The starting design is a 113-residue nanobody that sits with all three of its binding loops, the CDRs, against helices, strands and a loop of its target. That target is an HTH LytTR-type domain-containing protein from Sporanaerobium hydrogeniformans, or possibly one domain of it.

Target sequence: MTTKNKQLQVAVSRILYADYQDRCVCIHLKDCTVPVSGSFATLCGLLGPYPQFQPCFKGVLVNLKEVRELGGDSLVLKNGERLPVSRRLQRQVQQQRLSLAEGSLRGEWL

Starting nanobody: QVQLVESGGGLVQPGRSLRLSCAASGYNVSVYSMAWYRQAPGKQRELVASIYNWGGTTYADSVKGRFTISRDNGKNTVYLQMNSLKPEDTAVYYCNVNFEPYWGQGTQVTVSS

In silico complex, binder last:
């Protein structure tokens, strides 16, 4: 398993989402896209300590702090990009986003 | 204030099962990743199992197929089901929130014939 230091050194706040398409794992930042080596599962594990990251669709992990609008089958990021949201995951995504907003209003994280 | 209380440990014979529980207060177990670590005397604490906020799980190679992490969001509790216990599983087991360096007292598991 390879987790390159450069990929881990990307500031978490700059990440909009990560995805897996055509056997390529990519981190989508506010200003660029960075391909990474290693599996999508490994990348998801590395982001596990950051509760803002949530699977929303097959092979897509979104930063919920960057979501402007959440619909039934898609979401819109603050930069205007639209991502799919599977119906199976929609309730989980909505619940996590609401929980994070509650924690943010209190100004605390664990 | 976050508090984690581990329980369910004990002295058991090899091949038997135990279920550990971690009762949490001061945070919601469904929002954060949760994990079990263990530490044998003279050894470093090691990750045994984890469950991400979205339900994905990981296991140390030494416990795969024998241990299962799960959670009950209604009880705000995380479990570790430990089957086919071996003497090598003897350790103090600690529950953990979000992989942070905060540790309770743990619960002792001793596997001995």
């Amino acid at each position: 398993m390879t987790t390159k230091n450069k990929q881990l050194q990307v500031a978490v706040s700059r990440i909009l989402y990560a995805d897996y398409q055509d056997r390529c794992v990519c981190i989508h930042l506010k200003d660029c896209t960075v391909p990474v080596s290693g599996s999508f599962a490994t990348l998801c594990g590395l982001l596990g300590p950051y509760p803002q990251f949530q699977p929303c669709f097959k092979g897509v992990l979104v930063n919920l702090k960057e979501v402007r609008e959440l619909g039934g089958d898609s979401l819109v990021l603050k930069n205007g990009e639209r991502l799919p949201v599977s119906r199976r995951l929609q309730r989980q995504v909505q619940q996590q986003r609401l929980s994070l907003a509650e924690g943010s209003l209190r100004g605390e994280w664990l | 204030q976050v508090q984690l209380v581990e329980s369910g440990g004990g002295l058991v014979q090899p091949g038997r099962s135990l279920r550990l529980s971690c009762a949490a207060s001061g945070y919601n177990v469904s929002v954060y990743s949760m994990a079990w670590y263990r530490q044998a005397p003279g050894k470093q604490r090691e990750l045994v199992a984890s469950i991400y906020n979205w339900g994905g799980t990981t296991y140390a190679d030494s416990v795969k197929g024998r241990f299962t992490i799960s959670r009950d969001n209604g009880k705000n509790t995380v479990y570790l089901q430990m089957n086919s216990l071996k003497p090598e599983d003897t350790a103090v087991y600690y529950c953990n929130v979000n992989f942070e360096p905060y540790w309770g007292q743990g619960t002792q598991v001793t596997v001995s014939s």

Residues are numbered sequentially along each chain, without an antibody numbering scheme. All structures and binding changes here are computed, with nothing measured in a lab.

In the binder's CDR1, Y27 touches target L110 and Y32 touches target P51, while V31 and S33 make hydrogen bonds. In CDR2, Y52 lies over target G45 and G48, N53 meets target Q96, and W54 nestles among target C44, G48, P55 and L61. CDR3 brings N98 and F99 against target P49.

## Round 1: F99L

Binder F99 rests against target P49. What happens when F99L trades its ring for a branched side chain?

Predicted binding is greatly improved, and the mutation is carried forward. L99 touches target Y50 and L110, and the interface readjusts: binder Y52 gains a hydrogen bond to the target backbone, while binder S33 and N98 lose theirs. The smaller leucine may let the loops settle more comfortably.

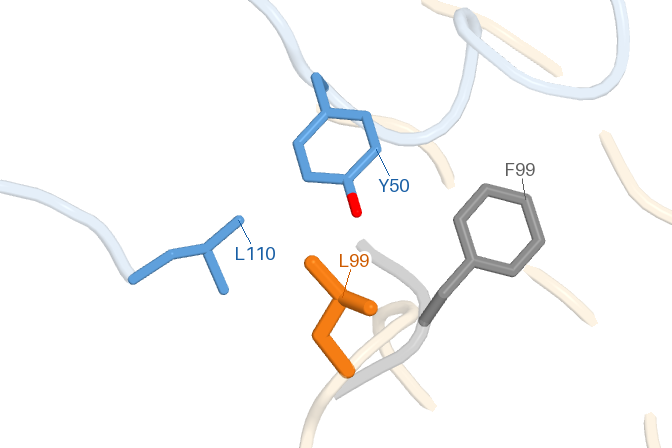
F99L is shown with the old side chain in gray, the new one in orange, and target Y50 and L110 in blue. Each close-up shows one of several predicted models, with close polar atoms joined by dashes; some don't hold up in repeat predictions, and the text doesn't count them.

## Round 2: N53G

Binder N53 now hydrogen-bonds to the backbone of target F53 and leans on target Q96. What does removing its side chain with N53G do?

The variant is predicted to bind far worse than the best design so far. It cannot be placed reliably on the target, so its contacts are unknown. Glycine probably both removes an anchor and loosens CDR2.

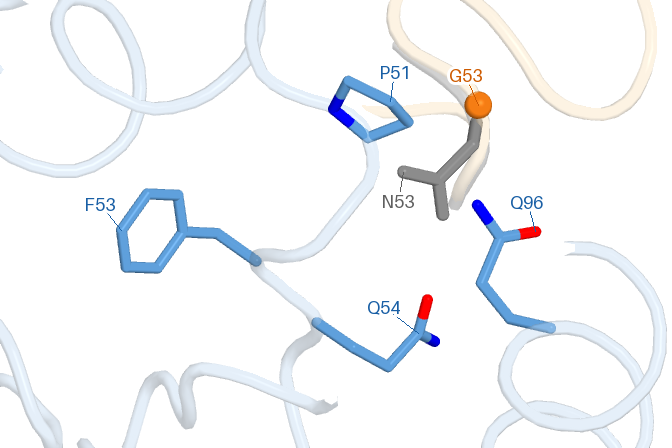
N53G is shown beside target P51, F53, Q54 and Q96.

## Round 3: N98S

In CDR3, binder N98 touches target P49. How does the shorter side chain of N98S fare?

Predicted binding is essentially unchanged, and the design keeps N98. Serine reaches the same proline, suggesting that this contact does not need asparagine's amide.

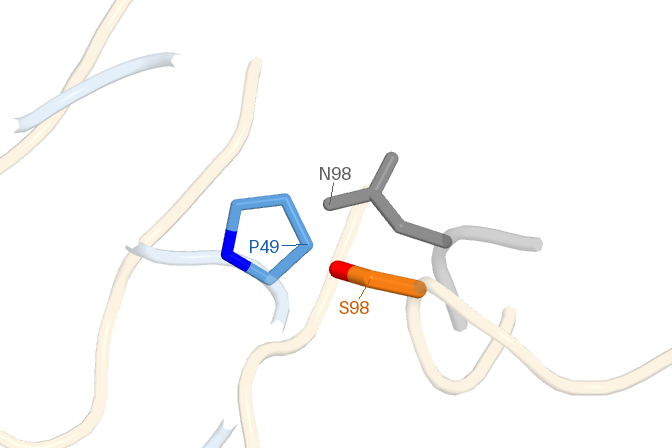
N98S appears next to target P49.

## Round 4: Y52S

Binder Y52 covers target G45, G48 and P49 and hydrogen-bonds to the G45 backbone. What if Y52S keeps a hydroxyl but drops the ring?

This is predicted to weaken binding severely, and Y52 stays. No dependable binding arrangement emerges. Glycines leave a flat stretch on a helix that a ring can cover, and serine is probably too small for the job.

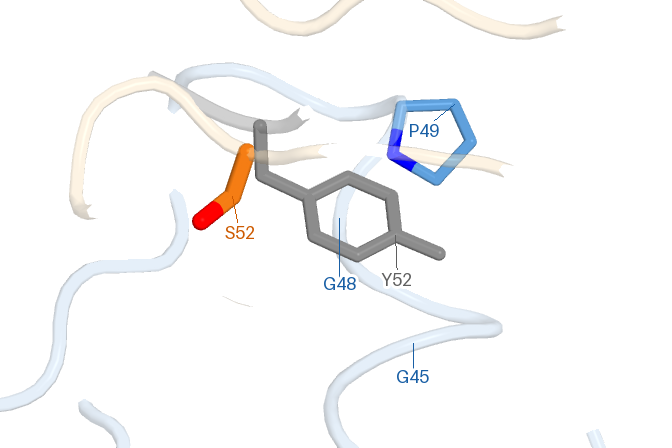
Y52S is drawn with target G45, G48 and P49.

## Round 5: Y32N+W54F

Binder Y32 touches target P51 and W109, while binder W54 meets target G48, P55 and L61. How does Y32N+W54F, which shrinks both, affect binding?

The pair is predicted to be highly damaging and is set aside. The variant's position on the target is uncertain. Lost hydrophobic surface is a plausible cause, though the two mutations' effects cannot be separated.

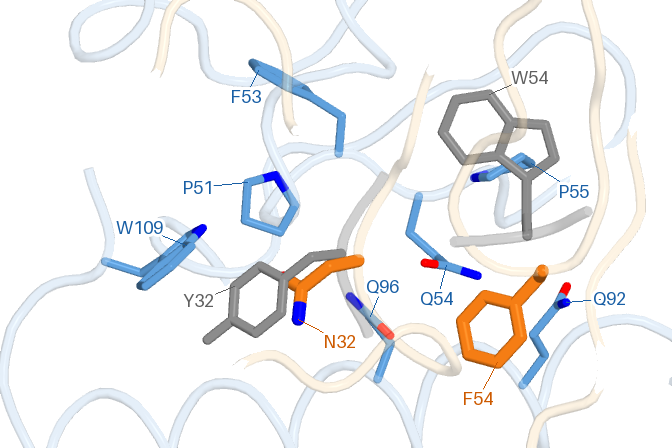
Y32N+W54F is overlaid on the earlier pose, near target residues including P51, P55 and W109.

## Round 6: V31Y

Binder V31 touches target S99, and its backbone hydrogen-bonds to target Q96. What comes of placing a large aromatic here with V31Y?

Predicted binding is sharply reduced, so valine remains. Tyrosine keeps both interactions, and binder S33 and W54 even regain contacts with target G48 and C44, respectively. The contacts do not explain the loss, although the ring may be too bulky for this spot.

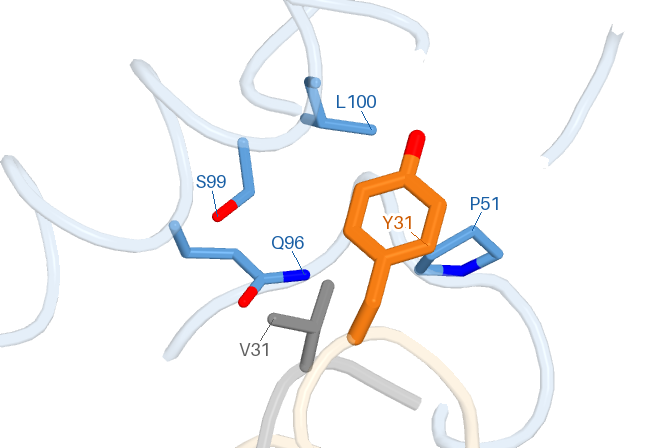
V31Y is shown with target P51, Q96, S99 and L100.

## Round 7: N53T

Binder N53 bonds to the backbone of target F53 and touches target Q96. What does another polar side chain, from N53T, do here?

It is predicted to bind much worse and is not kept. Threonine still touches target Q96, but hydrogen-bonds to target Q54 in place of F53. The bond to the F53 backbone therefore seems hard to replace.

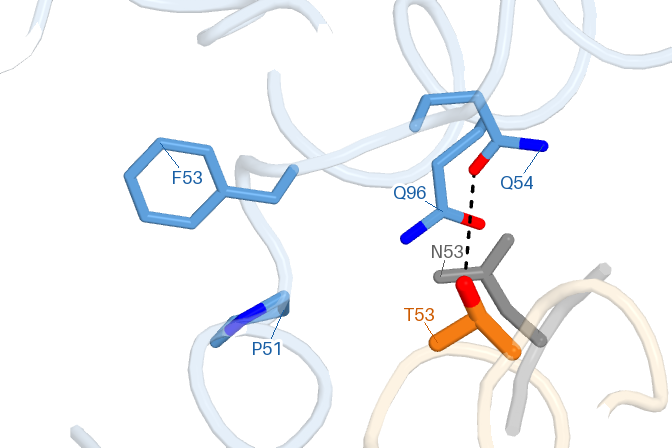
N53T appears among target P51, F53, Q54 and Q96.

## Round 8: V31P+N53H

Binder V31 and N53 both engage target Q96, with V31 also touching target S99 and N53 bonding to target F53. What happens when V31P+N53H changes them together?

Predicted binding is improved, and both mutations join the best design so far. P31 preserves valine's contacts. H53 keeps the F53 backbone bond and the Q96 contact, while adding a hydrogen bond to target Q54 and contact with target P51. Histidine may bridge more partners and proline may stiffen CDR1, but neither can be credited alone.

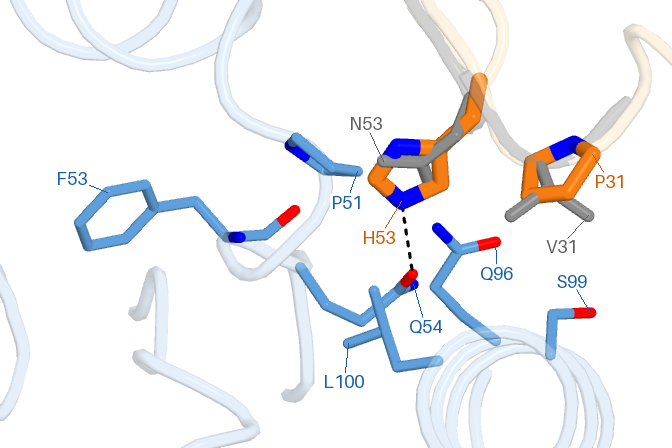
V31P+N53H is drawn with target P51, F53, Q54, Q96, S99 and L100.

## Round 9: Y52R

Binder Y52 still spans target G45, G48 and P49. How does a long, positively charged side chain fare in Y52R?

The mutation is predicted to be very damaging and is dropped. Of those partners, arginine retains only G48, although binder P31 and Y32 pick up contact with target L105. A flexible, charged chain is probably a poor cover for this flat patch.

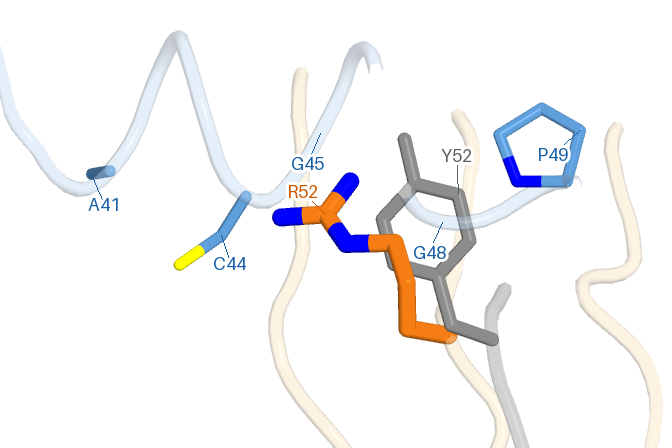
Y52R is shown against target A41, C44, G45, G48 and P49.

## Round 10: Y52F

The hydroxyl of binder Y52 hydrogen-bonds to the backbone of target G45. What if Y52F removes just that group?

This is predicted to strengthen binding, and F52 is carried forward. The bond is gone, but the ring still covers target G45, G48 and P49, and binder S33 now presses against P49 too. The ring seems to be what matters, and the hydroxyl's bond may not repay the cost of taking it out of water.

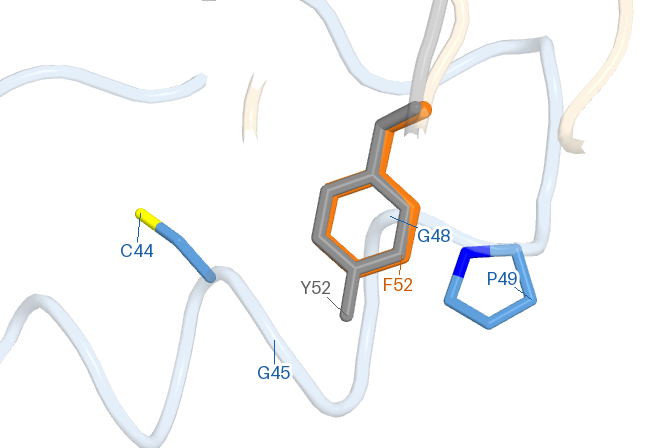
Y52F appears beside target C44, G45, G48 and P49.

## Round 11: Y27F+Y32D

Binder Y27 now touches target W109, and binder Y32 lies against target P51 and L105. What follows when Y27F+Y32D removes a hydroxyl from one and makes the other acidic?

The variant is predicted to bind worse, so both tyrosines stay. F27 only grazes target R106, D32 forms a salt bridge with that arginine, and binder Y102 reaches target L110. The charge pair apparently fails to make up for the lost aromatic contacts.

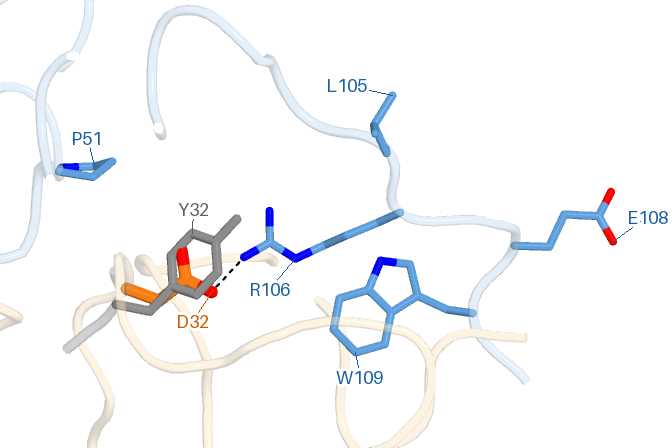
The Y32D mutation of this pair is shown with target P51, L105, R106, E108 and W109.

## Round 12: Y102H

Binder Y102, in CDR3, has no lasting contact with the target. Does Y102H make a difference?

It is predicted to be tolerated, with binding about the same, and is not adopted. Histidine makes no consistent contact either, which fits a position outside the core interface.

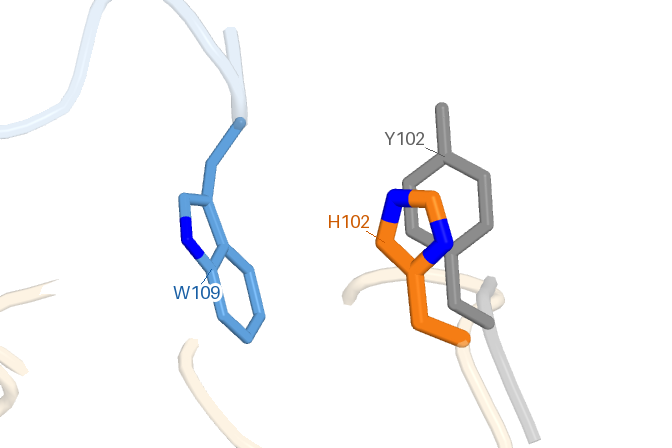
Y102H is drawn with target W109.

## Round 13: Y32D

Binder Y32 rests on target P51 and L105. What does Y32D do by itself?

Predicted binding is reduced, and tyrosine is retained. Aspartate finds no stable partner here. Binder S33 also stops pressing against target P49, while binder T58 meets target G45. The likely cost is the ring's coverage of the nonpolar proline and leucine.

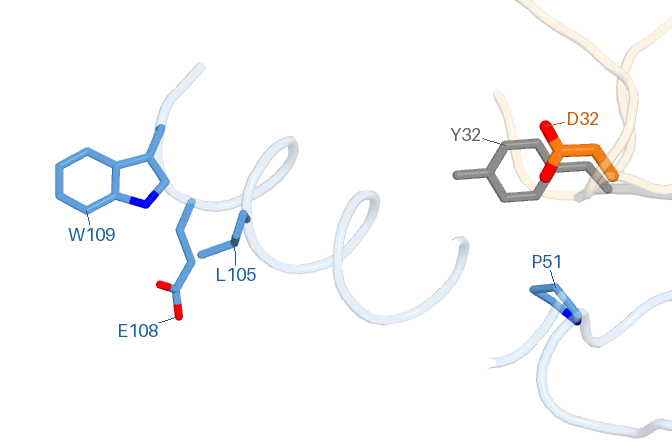
Y32D appears with target P51, L105, E108 and W109.

## Round 14: F52W

Binder F52 lies across target G45, G48 and P49. How does the larger ring system of F52W compare?

It is predicted to weaken binding, so phenylalanine stays. Tryptophan touches the same residues, leaving the contacts with no explanation to offer. Its broader shape may simply fit less neatly.

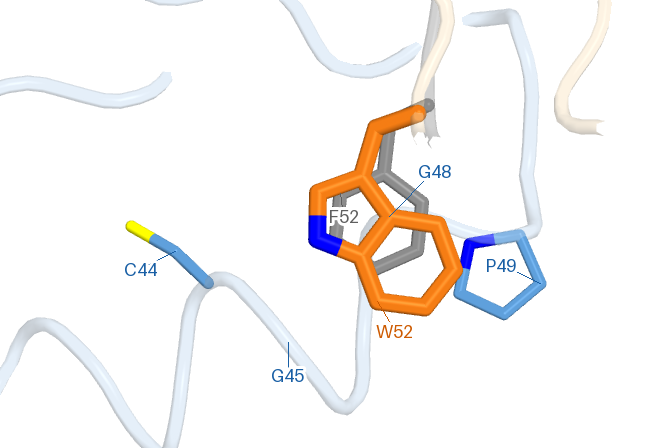
F52W is shown over target C44, G45, G48 and P49.

## Round 15: P31S

Binder P31 touches target S99 and bonds through its backbone to target Q96. What is the effect of a small polar residue, introduced by P31S?

Predicted binding is greatly reduced, and proline is kept. Serine preserves the backbone bond and even hydrogen-bonds to target S99. That bond may be worth less than proline's nonpolar contact and its restraint on the loop.

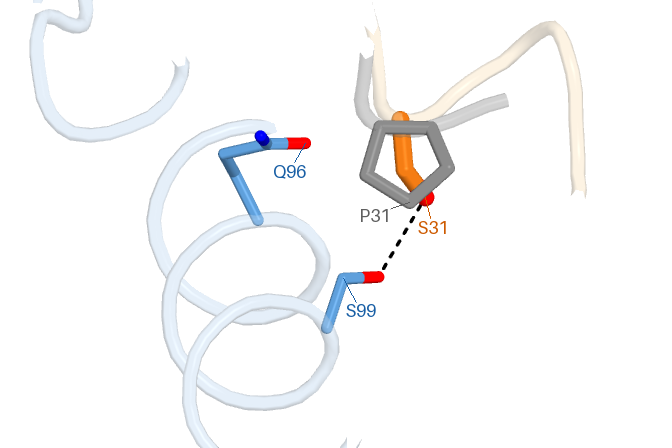
P31S is drawn beside target Q96 and S99.

## Round 16: V29I+Y32D

Binder V29 makes no regular target contact, whereas binder Y32 meets target P51 and L105. How does V29I+Y32D turn out?

The combination is predicted to bind worse and is left behind. I29 also lacks a consistent partner, D32 forms a salt bridge to target R106, and binder S33 no longer presses on target P49. Every variant carrying Y32D loses ground, which points to the missing tyrosine as the probable cause.

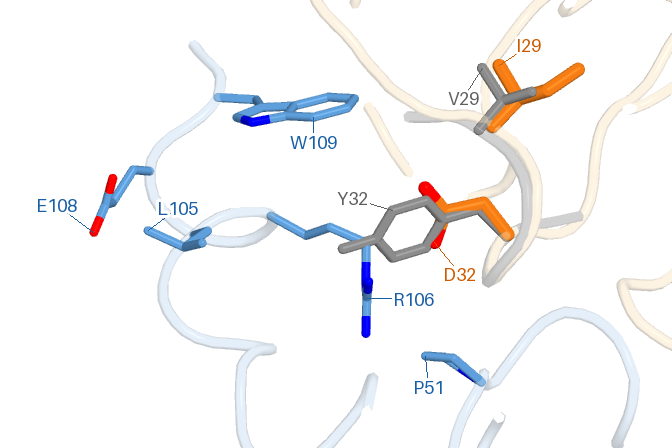
V29I+Y32D is shown with target P51, L105, R106, E108 and W109.

## What this target wants

The best design overall carries V31P+Y52F+N53H+F99L. It is predicted to bind far better than the starting nanobody, and its interface is modelled with confidence.

Final nanobody: QVQLVESGGGLVQPGRSLRLSCAASGYNVSPYSMAWYRQAPGKQRELVASIFHWGGTTYADSVKGRFTISRDNGKNTVYLQMNSLKPEDTAVYYCNVNLEPYWGQGTQVTVSS

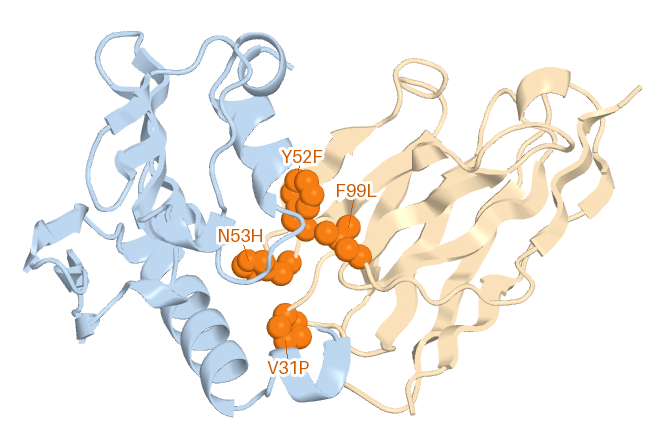
The whole final complex shows the target in pale blue and the binder in pale orange, with the mutated side chains as orange spheres.

The predictions favor an interface built around CDR2. Binder position 52 does best with a plain phenyl ring over target G45, G48 and P49. Tyrosine and tryptophan fall behind, and serine and arginine far behind. Position 53 suits a side chain that bonds to the backbone of target F53, as asparagine and histidine do. Binder W54 covers target G48, P55 and L61, though it is never changed alone.

In CDR1, the predictions favor a compact, nonpolar proline or valine at position 31, beside target Q96 and S99, and tyrosine at 32, against target P51 and L105. In CDR3, they strongly prefer leucine to phenylalanine at 99, which ends up against target P49. Positions 98 and 102 accept the substitutions tried.

The changes to avoid, by these predictions, are tyrosine or serine at binder position 31, glycine or threonine at 53, and trading the ring at 32 or 52 for a small or charged side chain. On this surface, a new hydrogen bond or salt bridge does not appear to compensate for losing a well-fitted nonpolar contact.